Engineer: The target is a DNA-binding protein: MKHDNDNGPRLLGRREAAAYCGIAESTFSMWVATMKMPRPIAGTRKWDKRAIDSRLDELSGLGTNDNEDPYEKWMRENAGSA

The starting antibody Fv, numbered sequentially along each chain, is: VH: EVQLVQSGAEVKKPGESLKISCKGSGYTFIEYNIGWVRQMPGKGLEWMGIIDPDDSETRYSPSFQGQVTISADKSITTAYLQWSSLKASDTAMYYCARGAGIGGKLELYWGQGTLVTVSS VL: DIVMTQTPLSSPVTLGQPASISCRSSQSVNFLGGYDDLSWLQQRPGQPPRLLIYKASNRASGVPDRFSGSGAGTDFTLKISRVEAEDVGVYYCMQTGQLPYTFGGGTKVEIK

In silico complex, binder last:
């Protein structure tokens, strides 16, 4: 089963954002509440799919192991924005 | 420097209402959650709940759901904890803490605490 | 709720000797195979808690290197390599892997 990641809306409601991540809505909401996932766009109930992807990339991307350069690790861990 | 400054100690009687405050400074207030923690005299720490000050989304520990209200006013960078009707068992030290920031990074900064004494 | 079990309850230690504190969680606090949402806090007498260790093994800013954290999944340890007088207080583990956040019961470190 395969779907084009660039095909579909960029702004996702909560149900769609959770489904995009392959998790329950309650789990997605908990991750948002603990800042593991981005907030919805201000004044909306929509999430930017690219912001979700950026967070997931931080977990599975380069430099997530114990041998990561300490400066780069600090930058990754502190690179949030509101 | 990051600071969380809490309102002063309170002495109350059962049945009275109370609202205590936690003012954040030295950082962008809406980028971090604010949590509240209770420490009963001589006891350990208990997490009460957390608020995202940007949209006021709150989550409570089951033990505190319906017992307190957590709120925030981002225009004055202040979080609040309030009771509509205090009990003697609410006597405790209450701390606010800046919780998780973006990416789930935890850099807990703690307020100095607010002692609440409820006695008949 | 994730139950955090902390041992020992009290750890009297001779100055300059090591101390070791154990924390067990009832469920894994690992986030997506990446890191463990486990922190260690120090509370000196009459003071608010202070963050010592985050993500199981990372020292917070300004924390001396005699403090170290280790472990993964459900079993975690805080070690103080050489206890100093200023280390007297109560130490708590805290999980932030899921809501509600929960603490261990605390370990009192004191000089004997």
């Amino acid at each position: 089963m395969k779907h084009d990641n660039d095909n579909g809306p960029r702004l996702l409601g909560r149900r769609e954002a959770a489904a995009y991540c392959g998790i329950a809505e309650s789990t997605f909401s908990m991750w948002v509440a603990t800042m593991k996932m981005p907030r919805p766009i201000a004044g909306t109930r929509k999430w930017d799919k690219r912001a979700i992807d950026s967070r997931l990339d931080e977990l599975s991307g380069l430099g997530t192991n114990d041998n990561e350069d300490p400066y780069e690790k600090w930058m990754r861990e502190n690179a949030g924005s509101a | 420097e990051v600071q969380l400054v809490q309102s002063g100690a309170e002495v109350k009687k059962p049945g009275e209402s109370l609202k205590i405050s936690c003012k954040g400074s030295g950082y962008t207030f809406i980028e971090y959650n604010i949590g509240w923690v209770r420490q009963m005299p001589g006891k350990g720490l208990e997490w009460m709940g957390i608020i995202d000050p940007d949209d006021s989304e709150t989550r409570y520990s089951p033990s505190f759901q319906g017992q307190v209200t957590i709120s925030a006013d981002k225009s004055i960078t202040t979080a609040y904890l309030q009771w509509s009707s205090l009990k003697a068992s609410d006597t405790a030290m209450y701390y606010c803490a800046r919780g998780a920031g973006i990416g789930g990074k935890l850099e807990l900064y703690w307020g100095q605490g607010t002692l609440v004494t409820v006695s008949s | 709720d994730i139950v955090m079990t902390q041992t020992p309850l009290s750890s009297p230690v001779t100055l300059g000797q090591p101390a070791s504190i154990s924390c067990r969680s009832s469920q894994s606090v690992n986030f997506l195979g990446g890191y463990d949402d486990l922190s260690w806090l120090q509370q000196r007498p009459g003071q608010p808690p202070r963050l010592l260790i985050y993500k199981a093994s990372n020292r917070a800013s300004g924390v001396p290197d005699r403090f170290s954290g280790s472990g993964a999944g459900t079993d975690f340890t805080l070690k103080i390599s050489r206890v100093e007088a200023e280390d007297v207080g109560v130490y708590y583990c805290m999980q932030t892997g899921q809501l509600p956040y929960t603490f261990g019961g605390g370990t009192k470190v004191e000089i004997k």

Analyst: All structures and effects here come from computation, not from experiment.

Engineer: Should I expect heavy Asp54 to Gln, light Phe31 to Gln and light Leu99 to Met to leave binding intact, or alter it?

Analyst: Expect far weaker binding. Light Phe31 originally rests against target Trp31, Lys36 and Leu59, and light Leu99 against target Met30 and Thr34. Polar Gln probably suits the first patch poorly, but this candidate has no reliable pose, and any of the changes could contribute.

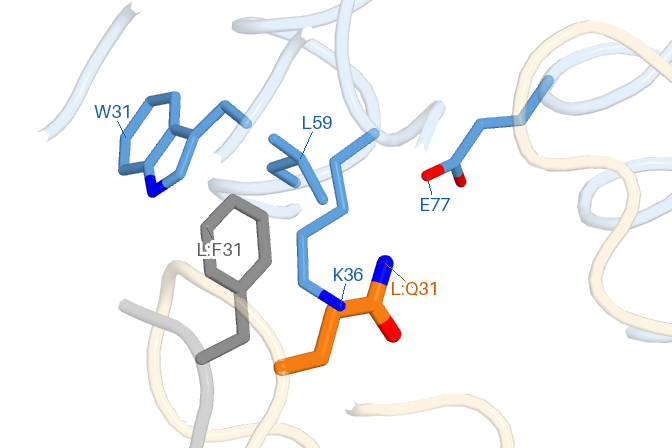
Light Phe31 to Gln near target Trp31, Lys36 and Leu59, with the old side chain gray, the new orange and target residues blue. Only one of the repeated predictions is pictured each time, with dashes for its possible hydrogen bonds; the description keeps to bonds found in a majority of the models.

Engineer: Are heavy Lys105 to Arg, light Phe31 to Glu and light Gly97 to Tyr bad news?

Analyst: Yes, predicted binding suffers badly, and the placement is uncertain. Heavy Lys105 and light Gly97 only graze the target beforehand. A charge replacing light Phe31's hydrophobic ring is a plausible cause, though not an isolated one.

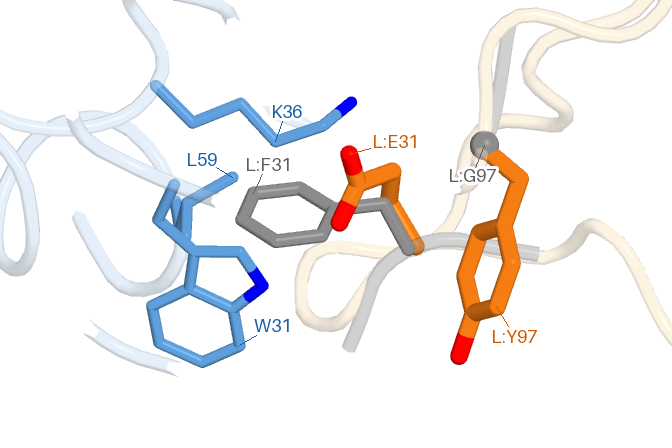
Light Phe31 to Glu and Gly97 to Tyr, overlaid on the earlier pose, with target Trp31, Lys36 and Leu59.

Engineer: Is binding enhanced by light Lys55 to Asp?

Analyst: No, it is predicted to be greatly diminished. The lysine has no stable target contact and the candidate no dependable pose, so contacts don't explain the cost of this charge reversal.

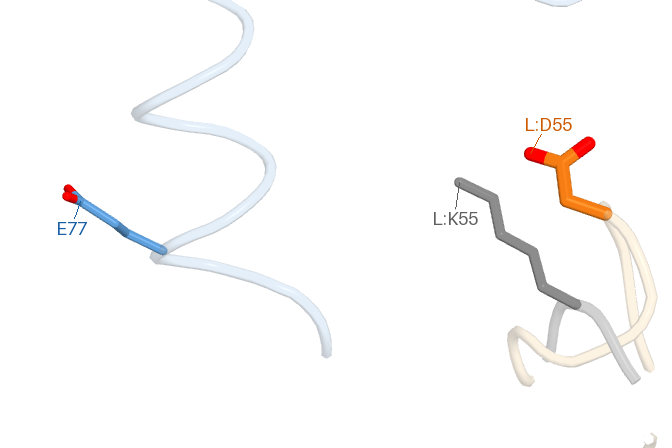
Light Lys55 to Asp, with target Glu77.

Engineer: Are heavy Gly104 to Phe, heavy Glu107 to Tyr and light Lys55 to Gly expected to increase affinity?

Analyst: No, a large decrease is expected. Of the original residues, only heavy Gly104 even brushes the target, at Met35. A ring may not fit there, but without a trustworthy pose the cause stays open.

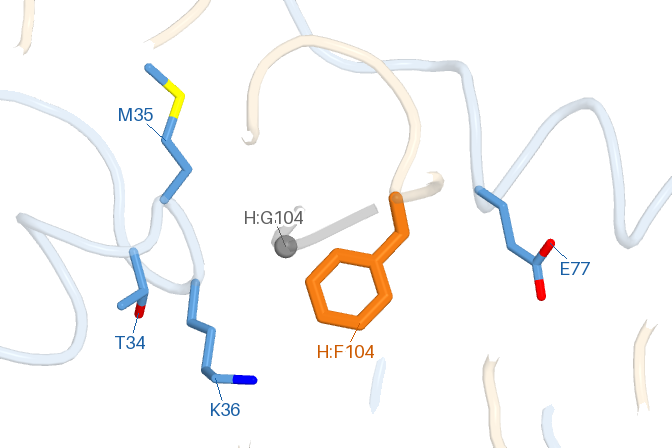
Heavy Gly104 to Phe, overlaid on the earlier pose, with target Thr34, Met35 and Lys36.

Engineer: Should heavy Gly103 to Lys leave binding intact, or shift it?

Analyst: It shifts predicted binding for the better, giving the best design so far. Glycine skims target Met35 and Arg55, while lysine holds no lasting contact. However, the pose moves: heavy Asp54 gains a salt bridge to target Arg39, and heavy Ile102 packs against that arginine and hydrogen-bonds through its backbone to target Arg55. The benefit looks indirect, perhaps through loop shape.

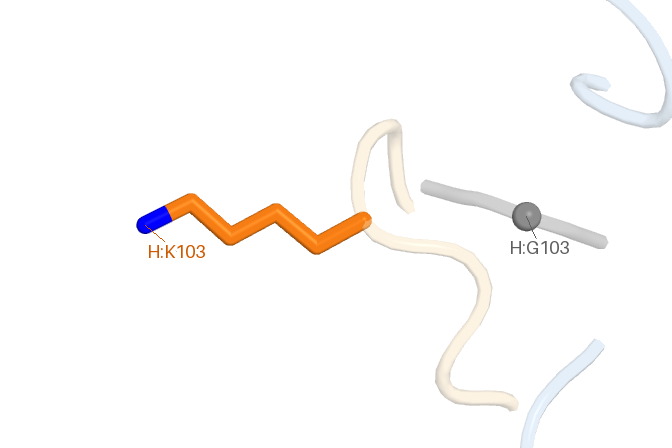
Heavy Gly103 to Lys, with the old binder overlaid on the new pose.

Engineer: On that design, do heavy Ile30 to Leu, light Leu32 to Gly and light Leu99 to Ile hurt?

Analyst: Yes, modelled binding suffers heavily, with no convincing pose. Glycine removes the light Leu32 side chain that covers target Trp31 and Leu59. That may matter most, although the other changes also reshape contacting residues.

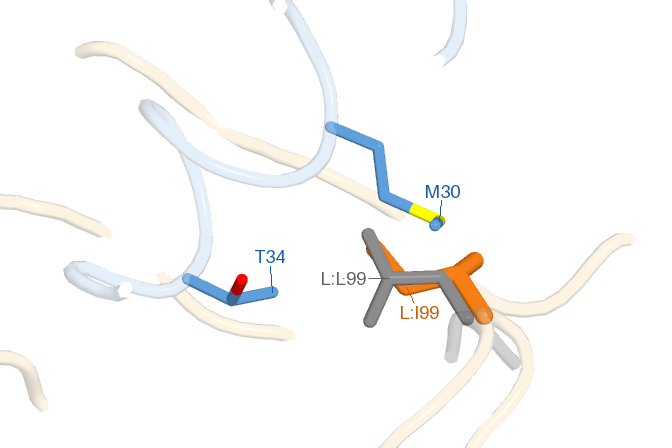
Light Leu99 to Ile, overlaid on the earlier pose, with target Met30 and Thr34.

Engineer: Does light Phe31 to Asn alone enhance binding?

Analyst: No, predicted binding is sharply diminished, and the pose is unresolved. Small, polar Asn presumably cannot replace the ring's packing against target Trp31, Lys36 and Leu59. That reading also fits the Gln and Glu candidates.

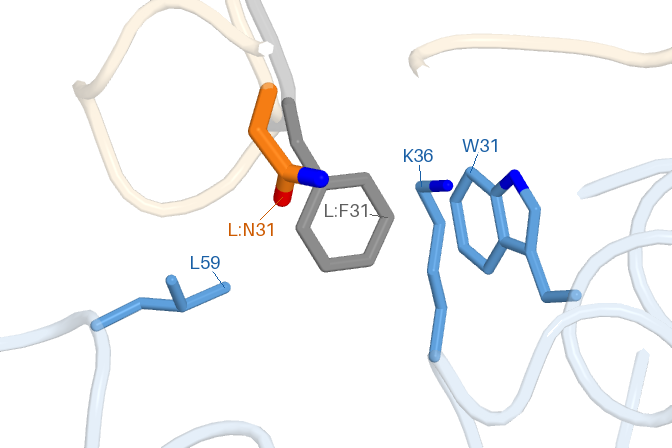
Light Phe31 to Asn, overlaid on the earlier pose, with target Trp31, Lys36 and Leu59.

Engineer: Should affinity rise with heavy Asn33 to Ala, heavy Ile102 to Glu and light Phe31 to Val?

Analyst: No, a steep fall is expected. Ala cannot make heavy Asn33's hydrogen bond to the target Ala33 backbone, Glu puts charge where heavy Ile102 meets target Met35, and Val offers less surface than Phe. With no reliable pose, each remains a suspect.

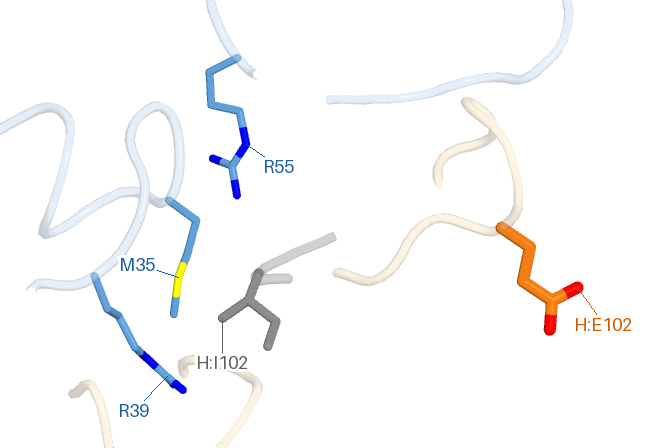
Heavy Ile102 to Glu, overlaid on the earlier pose, with target Met35, Arg39 and Arg55.

Engineer: Do light Leu32 to Phe, light Tyr54 to Leu and light Tyr101 to Asn preserve binding, or alter it?

Analyst: The prediction is much worse, and the placement unclear. Light Leu32's fit against target Trp31 and Leu59 may be spoiled, as may light Tyr101's against target Thr34. Light Tyr54, in the framework, has no consistent contact to lose.

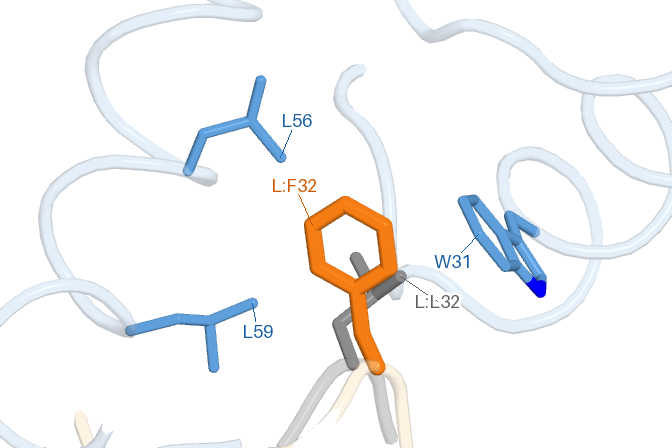
Light Leu32 to Phe, overlaid on the earlier pose, with target Trp31, Leu56 and Leu59.

Engineer: Is heavy Gly101 to Phe bad news?

Analyst: No, good news: predicted binding rises, making this the best design so far. The ring lies against target Met35, which glycine hardly reaches, and that hydrophobic contact plausibly helps. As the pose shifts, heavy Ile30 meets target Ala42, while heavy Asn33 and the heavy Glu31 backbone hydrogen-bond to target Arg39. In exchange, heavy Asn33 leaves target Ala33 and Met35, and heavy Asp54 stops packing against target Arg39.

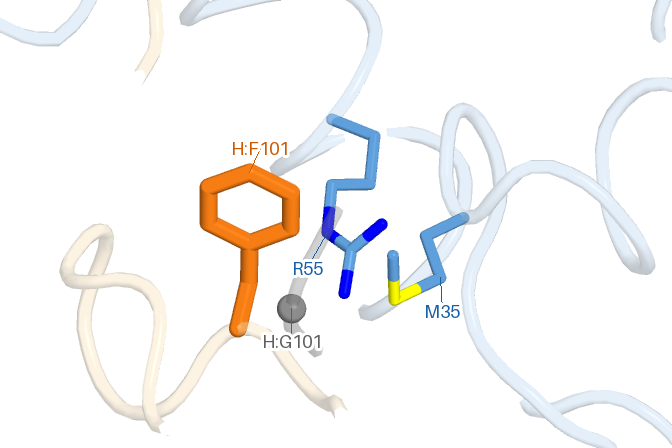
Heavy Gly101 to Phe, with target Met35 and Arg55.

Engineer: With that kept, is binding enhanced by heavy Tyr32 to Trp?

Analyst: No, computed binding is essentially unaltered, so Tyr stays. The larger ring turns a glancing contact with target Arg39 into packing, without evident benefit.

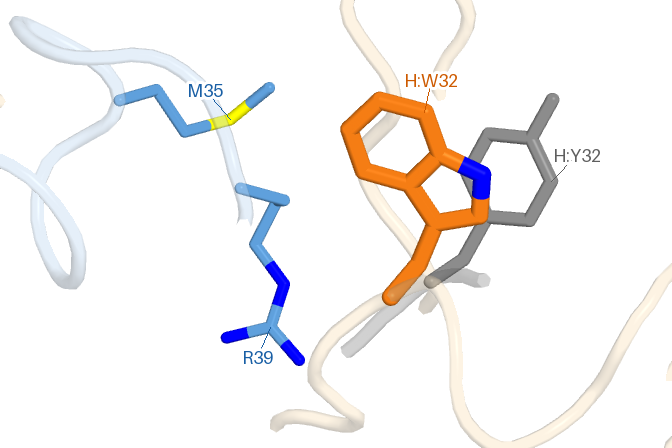
Heavy Tyr32 to Trp, with target Met35 and Arg39.

Engineer: Is light Gly97 to Ala expected to increase affinity?

Analyst: No, about the same affinity is expected, and Gly stays. Both residues hydrogen-bond to target Lys36 through their backbone, which probably explains why a methyl matters little.

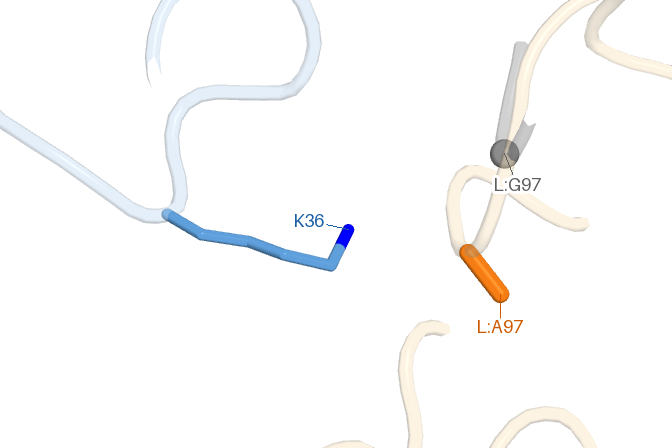
Light Gly97 to Ala, with target Lys36.

Engineer: Should heavy Asn33 to Ser, heavy Arg59 to Ser and heavy Phe101 to Tyr leave binding intact, or move it?

Analyst: Expect it to move for the worse. Heavy Ser33 still bonds to target Arg39, and heavy Tyr101 still meets target Met35. Lost packing may be responsible: heavy Arg59's against target Ala33, and heavy Leu106's against target Met35.

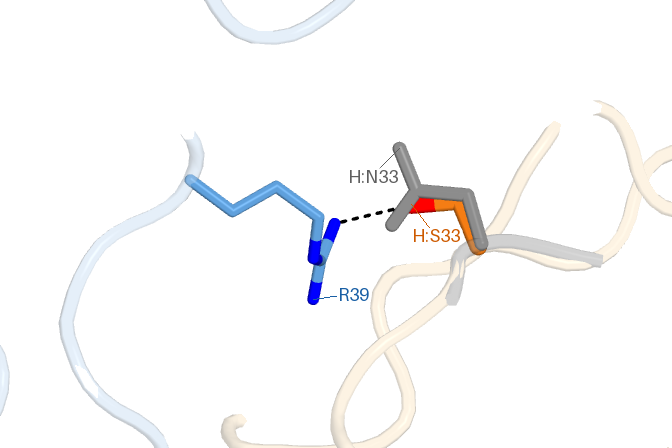
Heavy Asn33 to Ser near target Arg39, with the old binder overlaid on the new pose.

Engineer: Does light Leu99 to Ala hurt?

Analyst: Yes, predicted binding suffers severely. Leucine spans target Met30 and Thr34, whereas alanine reaches only Met30, and the pose moves. This helical patch seems to need the longer hydrophobic side chain.

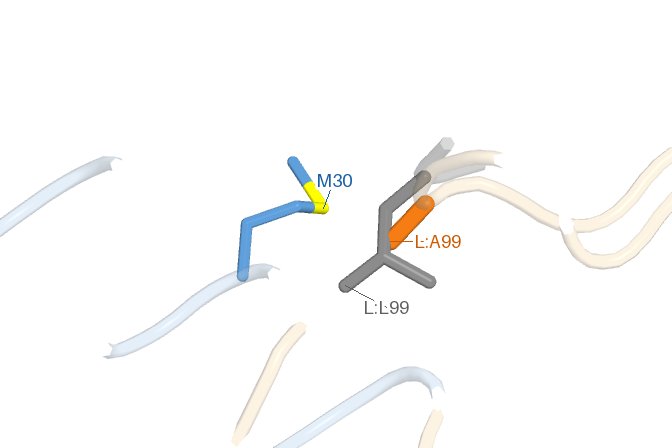
Light Leu99 to Ala near target Met30, with the old binder overlaid on the new pose.

Engineer: Is binding enhanced by heavy Asp54 to Asn, heavy Glu57 to Tyr and light Tyr101 to Val?

Analyst: No, modelled binding is diminished. Heavy Asn54 keeps the bond to the target Gly43 backbone and adds Thr44, heavy Tyr57 meets target Ser29, and heavy Asp55 gains a salt bridge to target Arg14. But light Val101 loses target Thr34 and heavy Arg59 loses target Ala33, which may outweigh those gains.

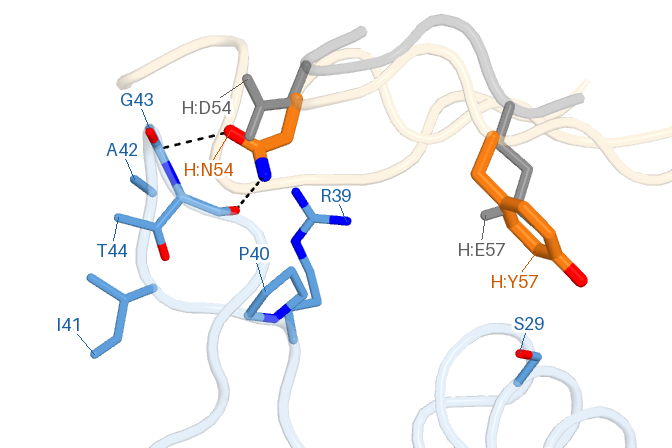
Heavy Asp54 to Asn and Glu57 to Tyr, with target Ser29, Gly43 and Thr44.

Engineer: Are heavy Glu31 to Ser, heavy Asn33 to Tyr and heavy Phe101 to Met expected to increase affinity?

Analyst: Yes, an increase is expected, and all three are kept. Heavy Ser31 retains the backbone bond to target Arg39. Heavy Tyr33 trades a hydrogen bond for packing across target Val32, Ala33 and Arg39. Heavy Met101 lies along target Arg55 instead of Met35 and bonds to it through its own backbone. Broader nonpolar contact may help, but no change can be credited alone.

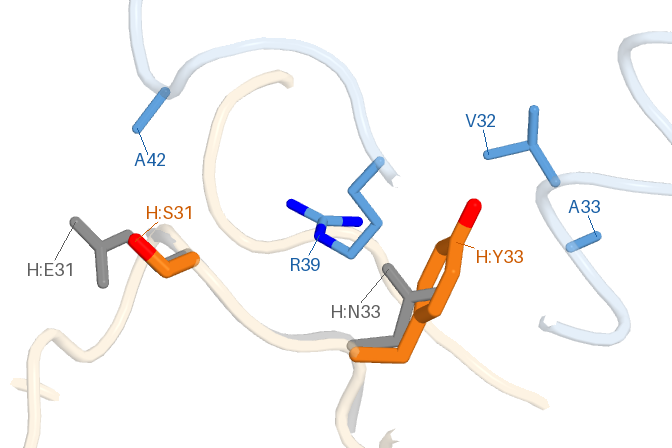
Heavy Asn33 to Tyr and Glu31 to Ser, with target Val32, Ala33, Arg39 and Ala42.

Engineer: Which design ranks best overall?

Analyst: That candidate, carrying heavy Ser31, Tyr33, Met101 and Lys103. It has a confidently modelled interface and far better predicted binding than the start: VH: EVQLVQSGAEVKKPGESLKISCKGSGYTFISYYIGWVRQMPGKGLEWMGIIDPDDSETRYSPSFQGQVTISADKSITTAYLQWSSLKASDTAMYYCARGAMIKGKLELYWGQGTLVTVSS VL: DIVMTQTPLSSPVTLGQPASISCRSSQSVNFLGGYDDLSWLQQRPGQPPRLLIYKASNRASGVPDRFSGSGAGTDFTLKISRVEAEDVGVYYCMQTGQLPYTFGGGTKVEIK

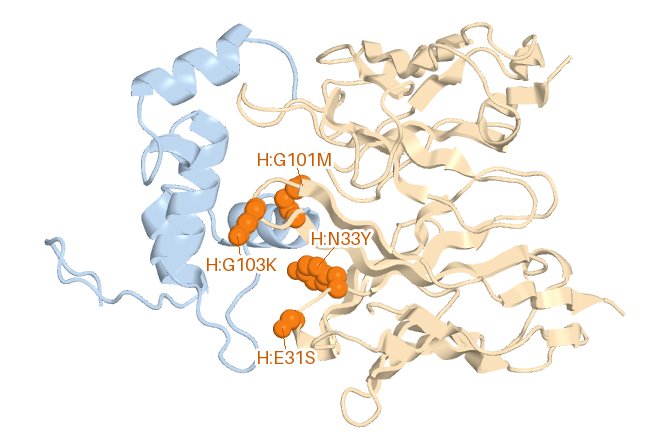
The final complex, target pale blue and binder pale orange, with side chains differing from the start as orange spheres.

Engineer: What does this target want from a binder?

Analyst: On the light chain, the predictions favor aromatic Phe31 and aliphatic Leu32 against target Trp31 and Leu59, with Leu99 and Tyr101 covering the target's Met30 and Thr34 patch. Target Lys36 pairs with acidic light Asp37 and the backbones of light Thr96 and Gly97.

On the heavy chain, they favor surrounding target Arg39 with acidic Asp52, aromatic Tyr33 and the backbones of Ile30 and Ser31. Heavy Arg59, Met101 and Leu106 supply side chains long enough to reach target Ala33, Arg55 and Met35, respectively, and heavy positions 101 and 103 fare better with the larger residues than with glycine.

They disfavor a polar residue at light 31, a short one at light 99 and Asp at light 55, and they caution against trading established packing for extra polar contacts.